A phenylalanine on a surface loop marks this site on the target, threonylcarbamoyl-AMP synthase, with hydrophobic and charged side chains around it. The structures and outcomes described here were computed, not measured, and real binding may differ.

Target sequence: MSELNIATAVAVLIRGGVIAYPTEGVWGIGCIPFDGEAVHRLLAIKRRPVEKGLILVGADAAQFDAVVDWTALAPEARDRVLASWPGPHTWVVPASPAAPSWVTGGRGSIAVRASAHPLVAALCAQLGGPLVSTSANLTGQPPARDRAGLSPALIALLDGVCEGETGGRNVPTSIRDAHTGELLRE

Starting binder: QRSMEAFIRRLENYIQNIKRMMKDPNLSPSERKILKRQHKRMKKLLKKMIRAMRRARLRRRRRRRR

Structure prediction before any mutation:
């Protein structure tokens, strides 16, 4: 399977593909979030129930305007979220009515991160929108910290592997509730 | 509402990208089939979102009159 650059990764994503790409600490897999067939295929690869919801990554906060109801956050809470980005900070924010149920998991909230990782940011910028993000591993296997950590069995299920390296830090991204600031995942 | 308008704009941009890719004369038959199906699916979603936005606007007008 050939390695994808940013342009070829975007073409695969637009075709409804599921790809591996590097993030801040681990490799992720993703697809276009409003492409329900792609998202369900990604969930099947992960053996993840749709009800758990999914994280979206983007180049900037504006990429989430279709799926986030920013008006449902107090101004101070919204400012706190925006001030943390770009960065390794995922926030659970109010979902807009337009947010697809296969991303929200049927909840009124959605997890989003505007990533500082240059490959993630470039990919989302060229795509013109956010990407689904979840760790690039099969159930029961550890997340891939480098390209060698991507299992051949996982790669066989994907439509491509993006070139590049993780941010090199073994620090998981935080997940916080935007209303309260409460840490939801260590 | 503004989030539905943003969603519609993103779908329109995505559909334009699919259409641009479908113009490549070097596409394989399987790639062309995938893009054609993708185009149909995204147009259906766009129509659904437009319909939903119209219904939301009508409900707001009815509440304001009452």
């Amino acid at each position: 399977m050939s390695e994808l650059n940013i342009a070829t990764a975007v073409a695969v994503l637009i075709r409804g593909g599921v790809i591996a790409y590097p993030t801040e600490g681990v490799w992720g897999i993703g697809c276009i979030p409003f492409d329900g067939e792609a998202v369900h295929r990604l969930l099947a690869i992960k053996r993840r129930p749709v009800e758990k919801g999914l994280i979206l990554v983007g180049a900037d906060a504006a990429q989430f305007d279709a799926v986030v109801d920013w008006t449902a956050l107090a101004p101070e809470a919204r400012d706190r979220v925006l001030a943390s980005w770009p960065g390794p900070h995922t926030w659970v924010v109010p979902a807009s009515p337009a947010a697809p149920s296969w991303v929200t998991g049927g909840r009124g909230s959605i997890a989003v991160r505007a990533s500082a990782h240059p490959l993630v940011a470039a990919l989302c910028a060229q795509l013109g929108g956010p990407l689904v993000s979840t760790s690039a591993n099969l159930t029961g296997q550890p997340p891939a910290r480098d390209r060698a950590g991507l299992s051949p069995a996982l790669i066989a299920l994907l439509d491509g592997v993006c070139e590049g390296e993780t941010g090199g830090r073994n620090v998981p991204t935080s997940i916080r509730d935007a209303h309260t600031g409460e840490l939801l995942r260590e | 509402q503004r989030s539905m308008e943003a969603f519609i704009r993103r779908l329109e941009n995505y559909i334009q990208n699919i259409k641009r890719m479908m113009k490549d004369p070097n596409l394989s038959p399987s790639e062309r089939k995938i893009l054609k199906r993708q185009h149909k699916r995204m147009k259906k979603l766009l129509k659904k979102m437009i319909r939903a936005m119209r219904r939301a606007r009508l409900r707001r007008r009815r509440r304001r009159r009452r």

The binder was a 66-residue minibinder with two helices. In the starting model, its first helix ran past the target's A66, F34 and I14, while its second met the target's R15, D35 and E37. Each trial mutated the best design so far, called the template.

Trial 1 combined Q1H, L11M and Y14L. Q1 had no lasting contact, L11 lay against target F34, and Y14 touched target I14, I32 and F34 while hydrogen-bonding to the I14 backbone. In the predictions, the set appeared to compromise binding severely. No reliable pose emerged. Leucine lacks tyrosine's reach and hydroxyl, a plausible but unisolated cause.

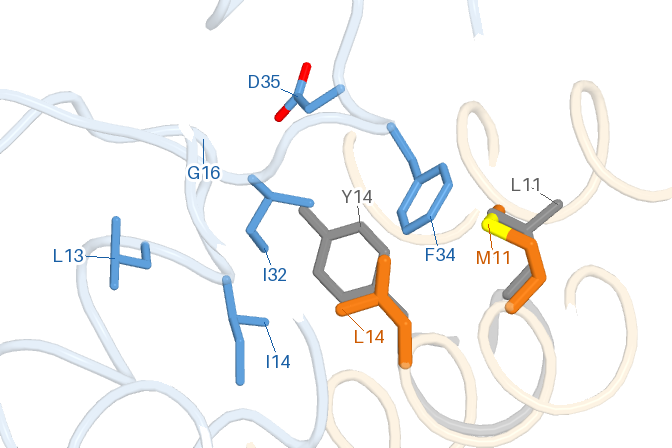
Y14L and L11M near target I14, I32 and F34, with old side chains gray, new ones orange and target residues blue. Here and below, any dashes link polar atoms that lie close in one sampled model; only those that persist from model to model count as bonds in the text.

Trial 2 made S3D, F7L and Y14R in the first helix. S3 had rested on target A66, F7 on target F34, A66, A98 and P100, and Y14 on the patch around target I32. The variant was predicted to perform far worse than the template and could not be placed with confidence. Removing two aromatic rings and bringing charge onto hydrophobic surface could each have contributed.

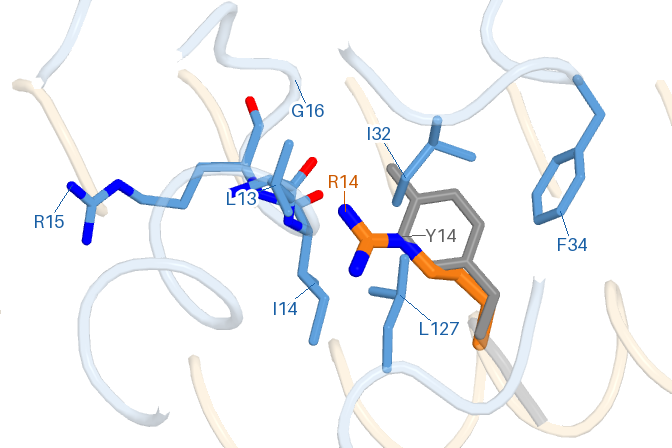
Y14R, overlaid on the template's pose, near target I14, I32 and F34.

Trial 3 joined Y14M with M21Y and R41Y. Beyond the Y14 contacts, this involved M21, lying on target A11, I14 and R15, and R41, salt-bridged to target D35 and E37. Introduced into the template, the mutations produced a large predicted loss in binding, with no dependable pose. All three variants lacking Y14 had fared badly, suggesting a need for its ring, though each carried other mutations.

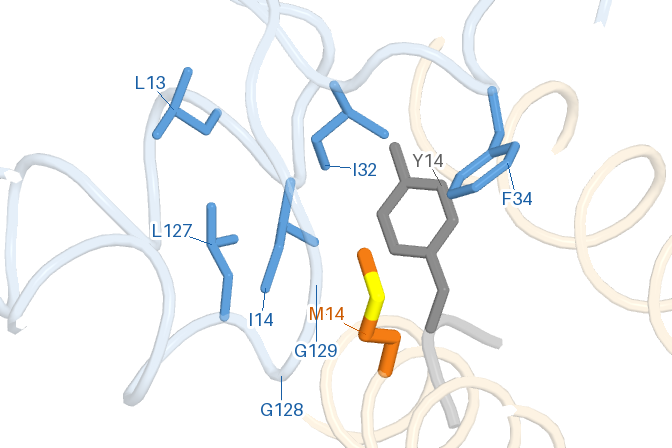
Y14M beside target I14, I32, F34 and L127.

Trial 4 was N17I alone, at a first-helix asparagine that leaned on target I14. The mutation appeared to boost predicted binding greatly, and the variant became the template. I17 kept the same partner, while binder L11 and M42 lost contact with target F34. A branched hydrocarbon probably suited the target's isoleucine better than a polar amide, which is costly to shield from water.

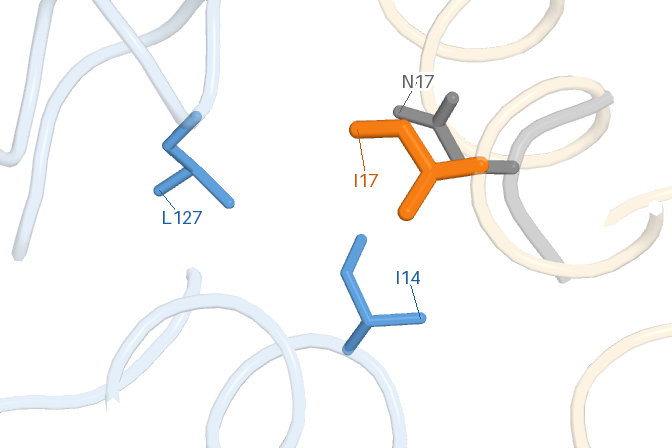
N17I with target I14 and L127.

Trial 5 tested R37K, where the second-helix arginine formed a salt bridge with target E37. The variant was predicted to perform on par with the template, which was retained. K37 made no persistent contact, so that bridge was probably dispensable, as solvent-exposed ion pairs often are.

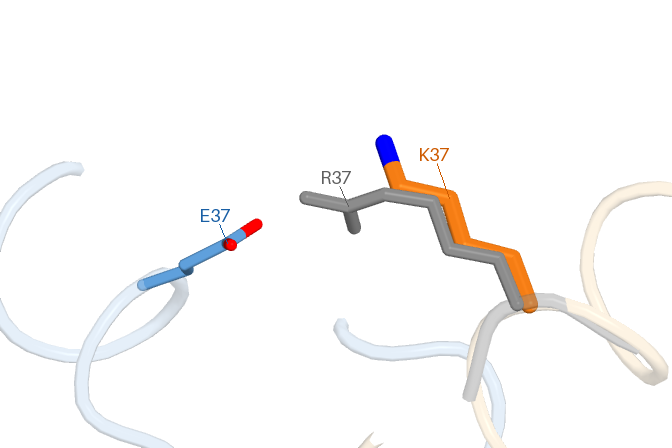
R37K and target E37.

Trial 6 brought together R2H, S3R and E31D. R2 had no stable partner, S3 sat on target A66, and E31 grazed target R15. Together they produced a large drop in predicted binding. H2 found no partner, R3 reached target S96 and formed a salt bridge with target D69, and D31 paired with target R15, while binder R10 lost target G129. These contacts did not explain the drop, but showed that extra salt bridges were no guarantee of improvement.

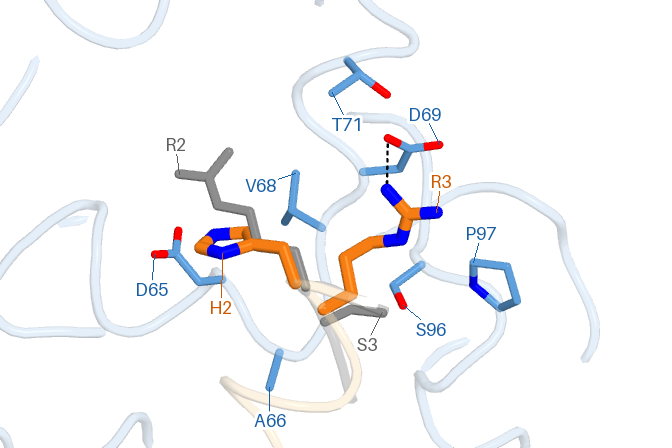
S3R and R2H near target D65, A66, D69 and S96.

Trial 7 made R10Y, M21W and R41H. In the template, R10 lay along target F34, G128 and G129 and hydrogen-bonded to the G128 backbone; M21 touched target A11 and I14, and R41 bridged target D35 and E37. Predicted binding appeared to suffer badly, and the pose became uncertain. Bulky rings may have fitted poorly where flexible chains had lain, although the lost salt bridges were another candidate.

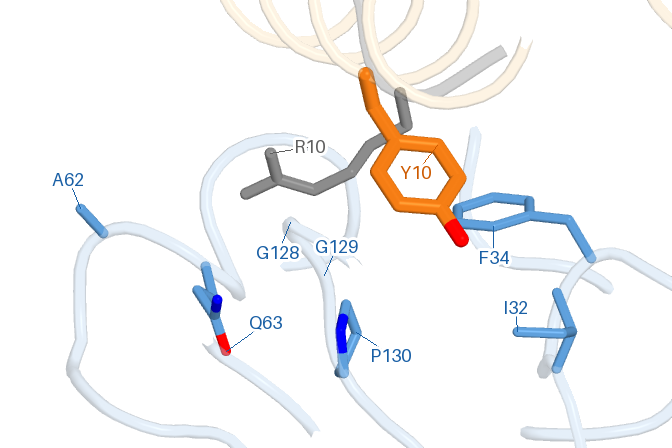
R10Y near target F34, G128, G129 and P130.

Trial 8 combined A6R, R10F and Q38H. A6 sat against target D65 and A66, and R10 against the target's G128 loop. Q38, on the second helix, touched target R15 and hydrogen-bonded to target D35 and the I14 backbone. The variant was computed to perform far worse than the template, with no trustworthy placement. Crowding at positions 6 and 10 or disrupted hydrogen bonds at 38 could have been responsible.

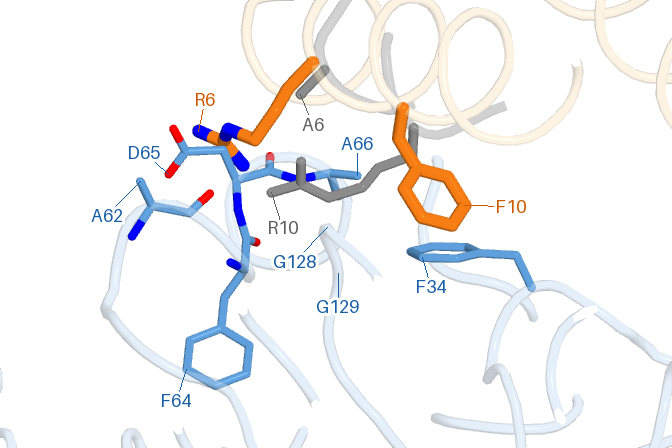
R10F and A6R, overlaid on the template's pose, near target F34, D65, A66 and G128.

Trial 9 introduced I17T, L35R and Q38L. I17 had covered target I14, L35 had lain along target R15, and Q38 had supplied its hydrogen bonds. The result was a large loss in modelled binding and no settled pose. Each mutation had a possible cost: threonine restored polarity at 17, arginine faced a like charge, and leucine's side chain could not hydrogen-bond.

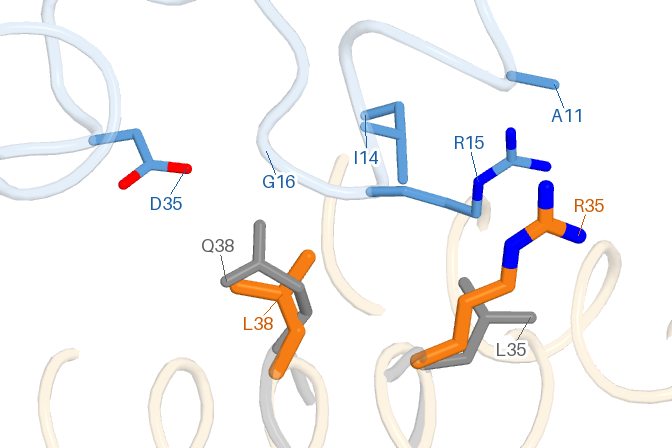
Q38L and L35R, overlaid on the template's pose, near target I14, R15 and D35.

Trial 10 was Q38N alone, shortening by one methylene the side chain that linked target D35 and the I14 backbone. This appeared to compromise predicted binding severely, and the model gave no convincing pose. Since the amide was preserved, reach was the likely issue: asparagine probably could not span both partners. A change at 38 might therefore have sufficed to explain trials 8 and 9.

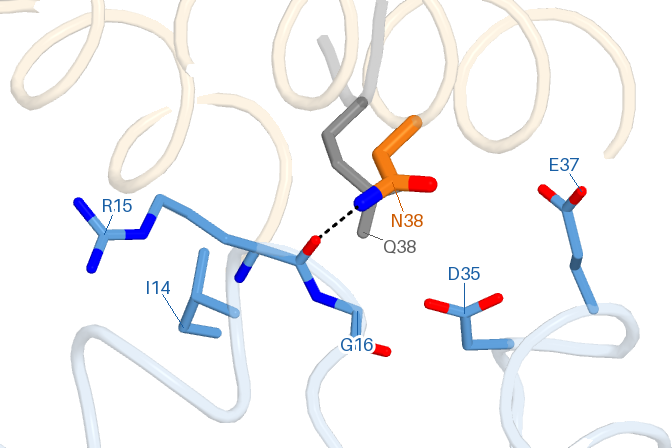
Q38N with target I14, R15 and D35.

Trial 11 made F7V, N13D and R41K. F7 spanned target F34, A66 and A98, N13 hydrogen-bonded to the target's L127 backbone, and R41 paired with target D35 and E37. The variant was predicted to fall far below the template. K41 preserved both bridges, but V7 held only target F34 and D13 lost its bond. Binder Y14 also slipped off target F34 and L127, and A6 off target D65. The damage probably came from the first helix, where valine filled less space and aspartate could not donate a hydrogen bond.

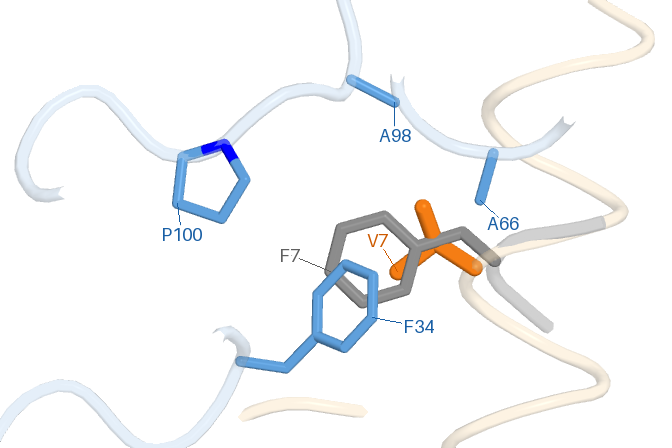
F7V near target F34, A66, A98 and P100.

Trial 12 combined R2H, R10M and M42Y. R2 had been unengaged, R10 had touched target F34, G128 and G129, and M42 had brushed target D35. The mutations produced a gain in predicted binding, and all three entered the template. H2 now hydrogen-bonded to target D65, M10 lay on target F34, G129 and P130, and Y42 skimmed target I32 and D35. Binder I17 gained target V10, while Y14 left target F34. Methionine plausibly suited this nonpolar patch by offering flexibility without charge, but no mutation could be credited alone.

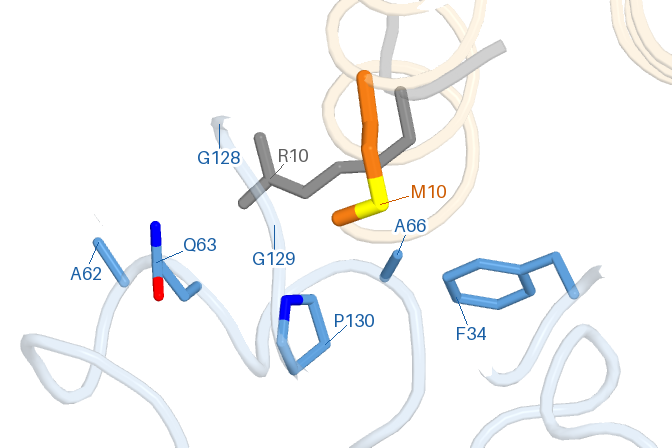
R10M near target F34, G128, G129 and P130.

Trial 13 tested S3R, R41M and R60E. S3 touched target A66, R41 bridged target D35 and E37, and R60 had no regular partner. The set appeared neutral in the predictions and was not kept. R3 paired with target D69, M41 merely rested on target D35, and E60 stayed free. Either the bridges at 41 mattered little or the new one compensated.

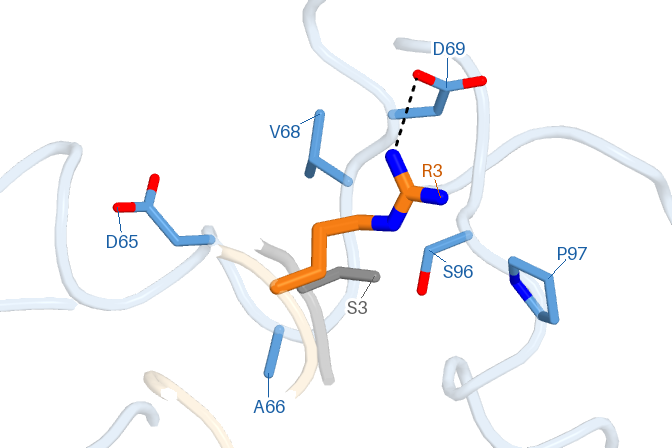
S3R near target A66, D69 and S96.

Trial 14 made M4I, M21L and I34K. M4 had no steady partner, M21 covered target A11, I14 and R15, and binder I34 touched target R15. The variant was predicted to match the template, which stayed. L21 kept target A11 and I14, K34 still lay along target R15, and I4 remained unengaged. Binder E31 gained a bridge to target R15. Leucine apparently preserved the useful hydrophobic cover.

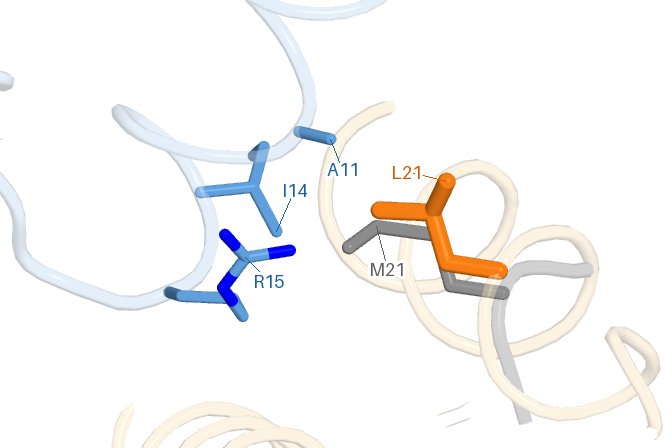
M21L with target A11, I14 and R15.

Trial 15 introduced F7Y, I34M and R41E, at residues contacting, respectively, the target's F34, A66 and A98, its R15, and its D35 and E37. These produced a loss in predicted binding. Y7 and M34 kept their predecessors' partners, whereas E41 had none. Repulsion from the two target acids was a likely cause, consistent with uncharged methionine having been tolerated, though the added hydroxyl at 7 could also have mattered.

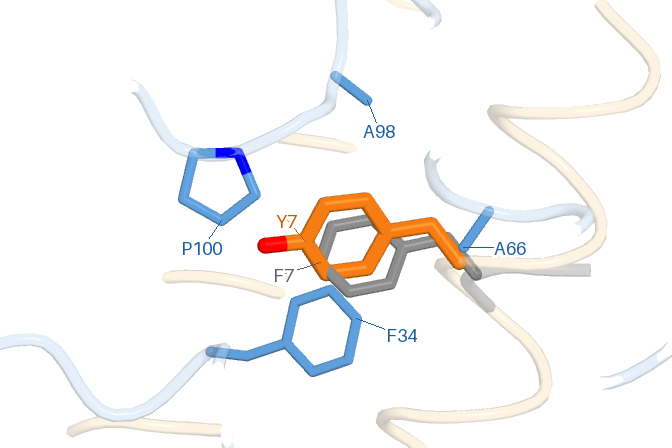
F7Y near target F34, A66 and A98.

Trial 16 combined Y14W, I18V and Q38F. Y14 lay on target I14, I32 and L127, I18 on target I14, and Q38 linked target D35 to the I14 backbone. Modelled binding appeared to weaken sharply. W14 touched target I14, I32 and F34 and hydrogen-bonded to the L127 backbone, but V18 hardly reached target I14. F38 lay on target R15 and G16 without glutamine's hydrogen bonds. Their loss may have sufficed, so tryptophan's own effect remained unclear.

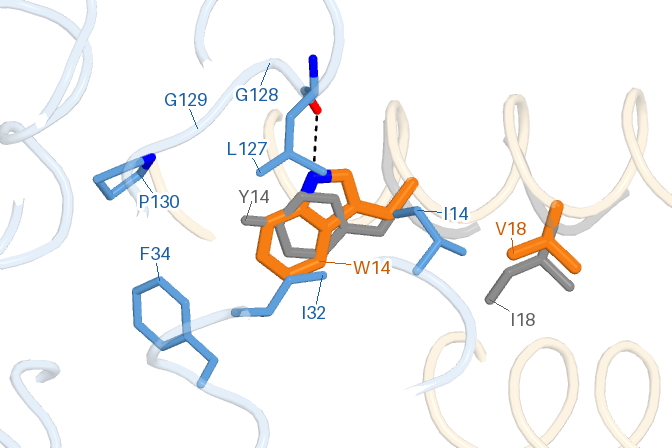
Y14W and I18V near target I14, I32, F34 and L127.

Trial 17 made S3R, M21L and Y42F. S3 rested on target A66, M21 on target A11, I14 and R15, and Y42 lightly on target I32 and D35. The variant was predicted to perform about as well as the template and was not adopted. R3 again bridged to target D69, L21 kept only target A11, and F42 grazed target I14. The hydroxyl at 42 therefore seemed inessential.

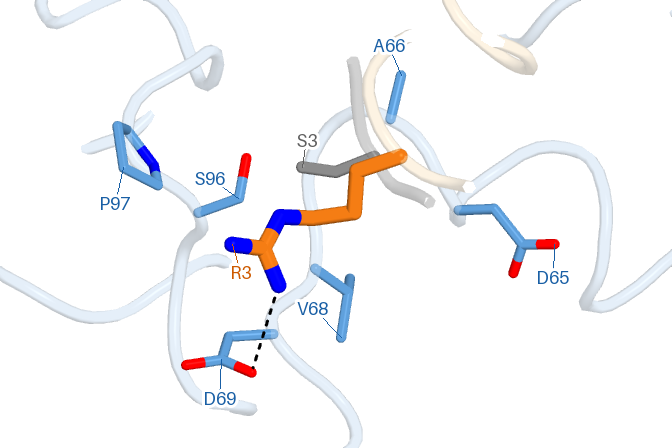
S3R beside target A66, D69 and S96.

Trial 18 was E31F alone, at a second-helix glutamate in marginal contact with target R15. It produced a loss in predicted binding. F31 lay against target R15, while binder M10 lost target P130 and R41 fitted less closely against target D35. The ring may have shifted the binder or removed a helpful attraction, although the salt-bridging aspartate in trial 6 had also been part of a poorer design.

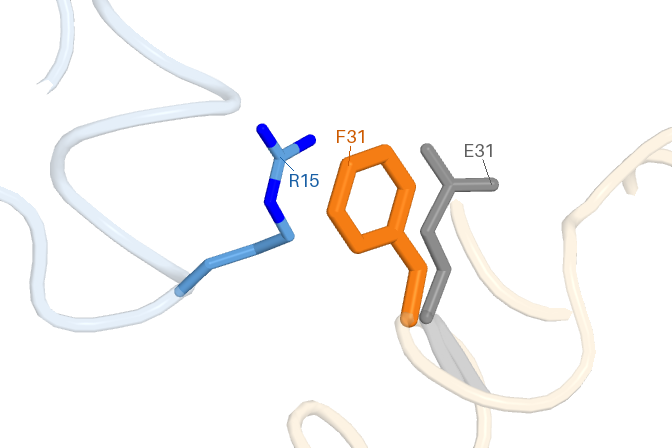
E31F with target R15.

The best design came from trial 12 and carried R2H, R10M, N17I and M42Y. Its predicted binding was far better than the start's, and its interface was modelled with confidence.

Final binder: QHSMEAFIRMLENYIQIIKRMMKDPNLSPSERKILKRQHKRYKKLLKKMIRAMRRARLRRRRRRRR

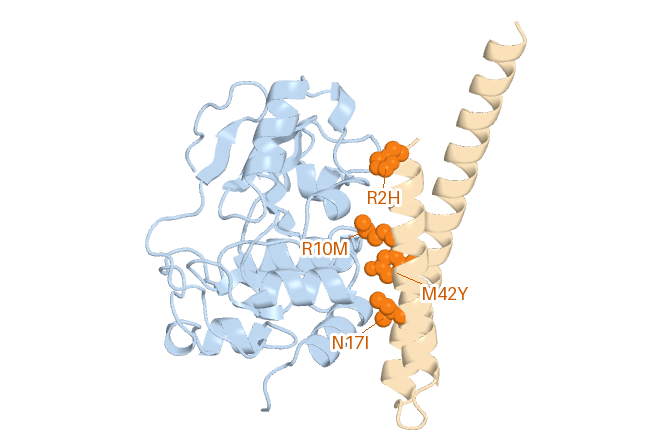
The final complex, with the target pale blue, the binder pale orange and the side chains that differ from the start shown as orange spheres.

The predictions favored hydrophobic cover from the binder's first helix together with precise hydrogen bonding from its second. The clearest evidence supported isoleucine at 17 against target I14, and glutamine at 38 reaching target D35 and the I14 backbone. Combined mutations suggested keeping phenylalanine at 7 over target F34, A66 and A98, methionine at 10 beside target F34 and P130, tyrosine at 14 on target I14 and I32, a hydrogen-bond donor at 13, and aliphatic chains at 18 and 21.

Binder positions 3, 34 and 37 appeared more forgiving, and added salt bridges brought no clear predicted benefit. The predictions argued against shortening or replacing Q38 and against phenylalanine at 31. Less directly, they disfavored shrinking F7, removing the ring at 14, placing a ring at 10, or putting an acid at 41 opposite the target's D35 and E37.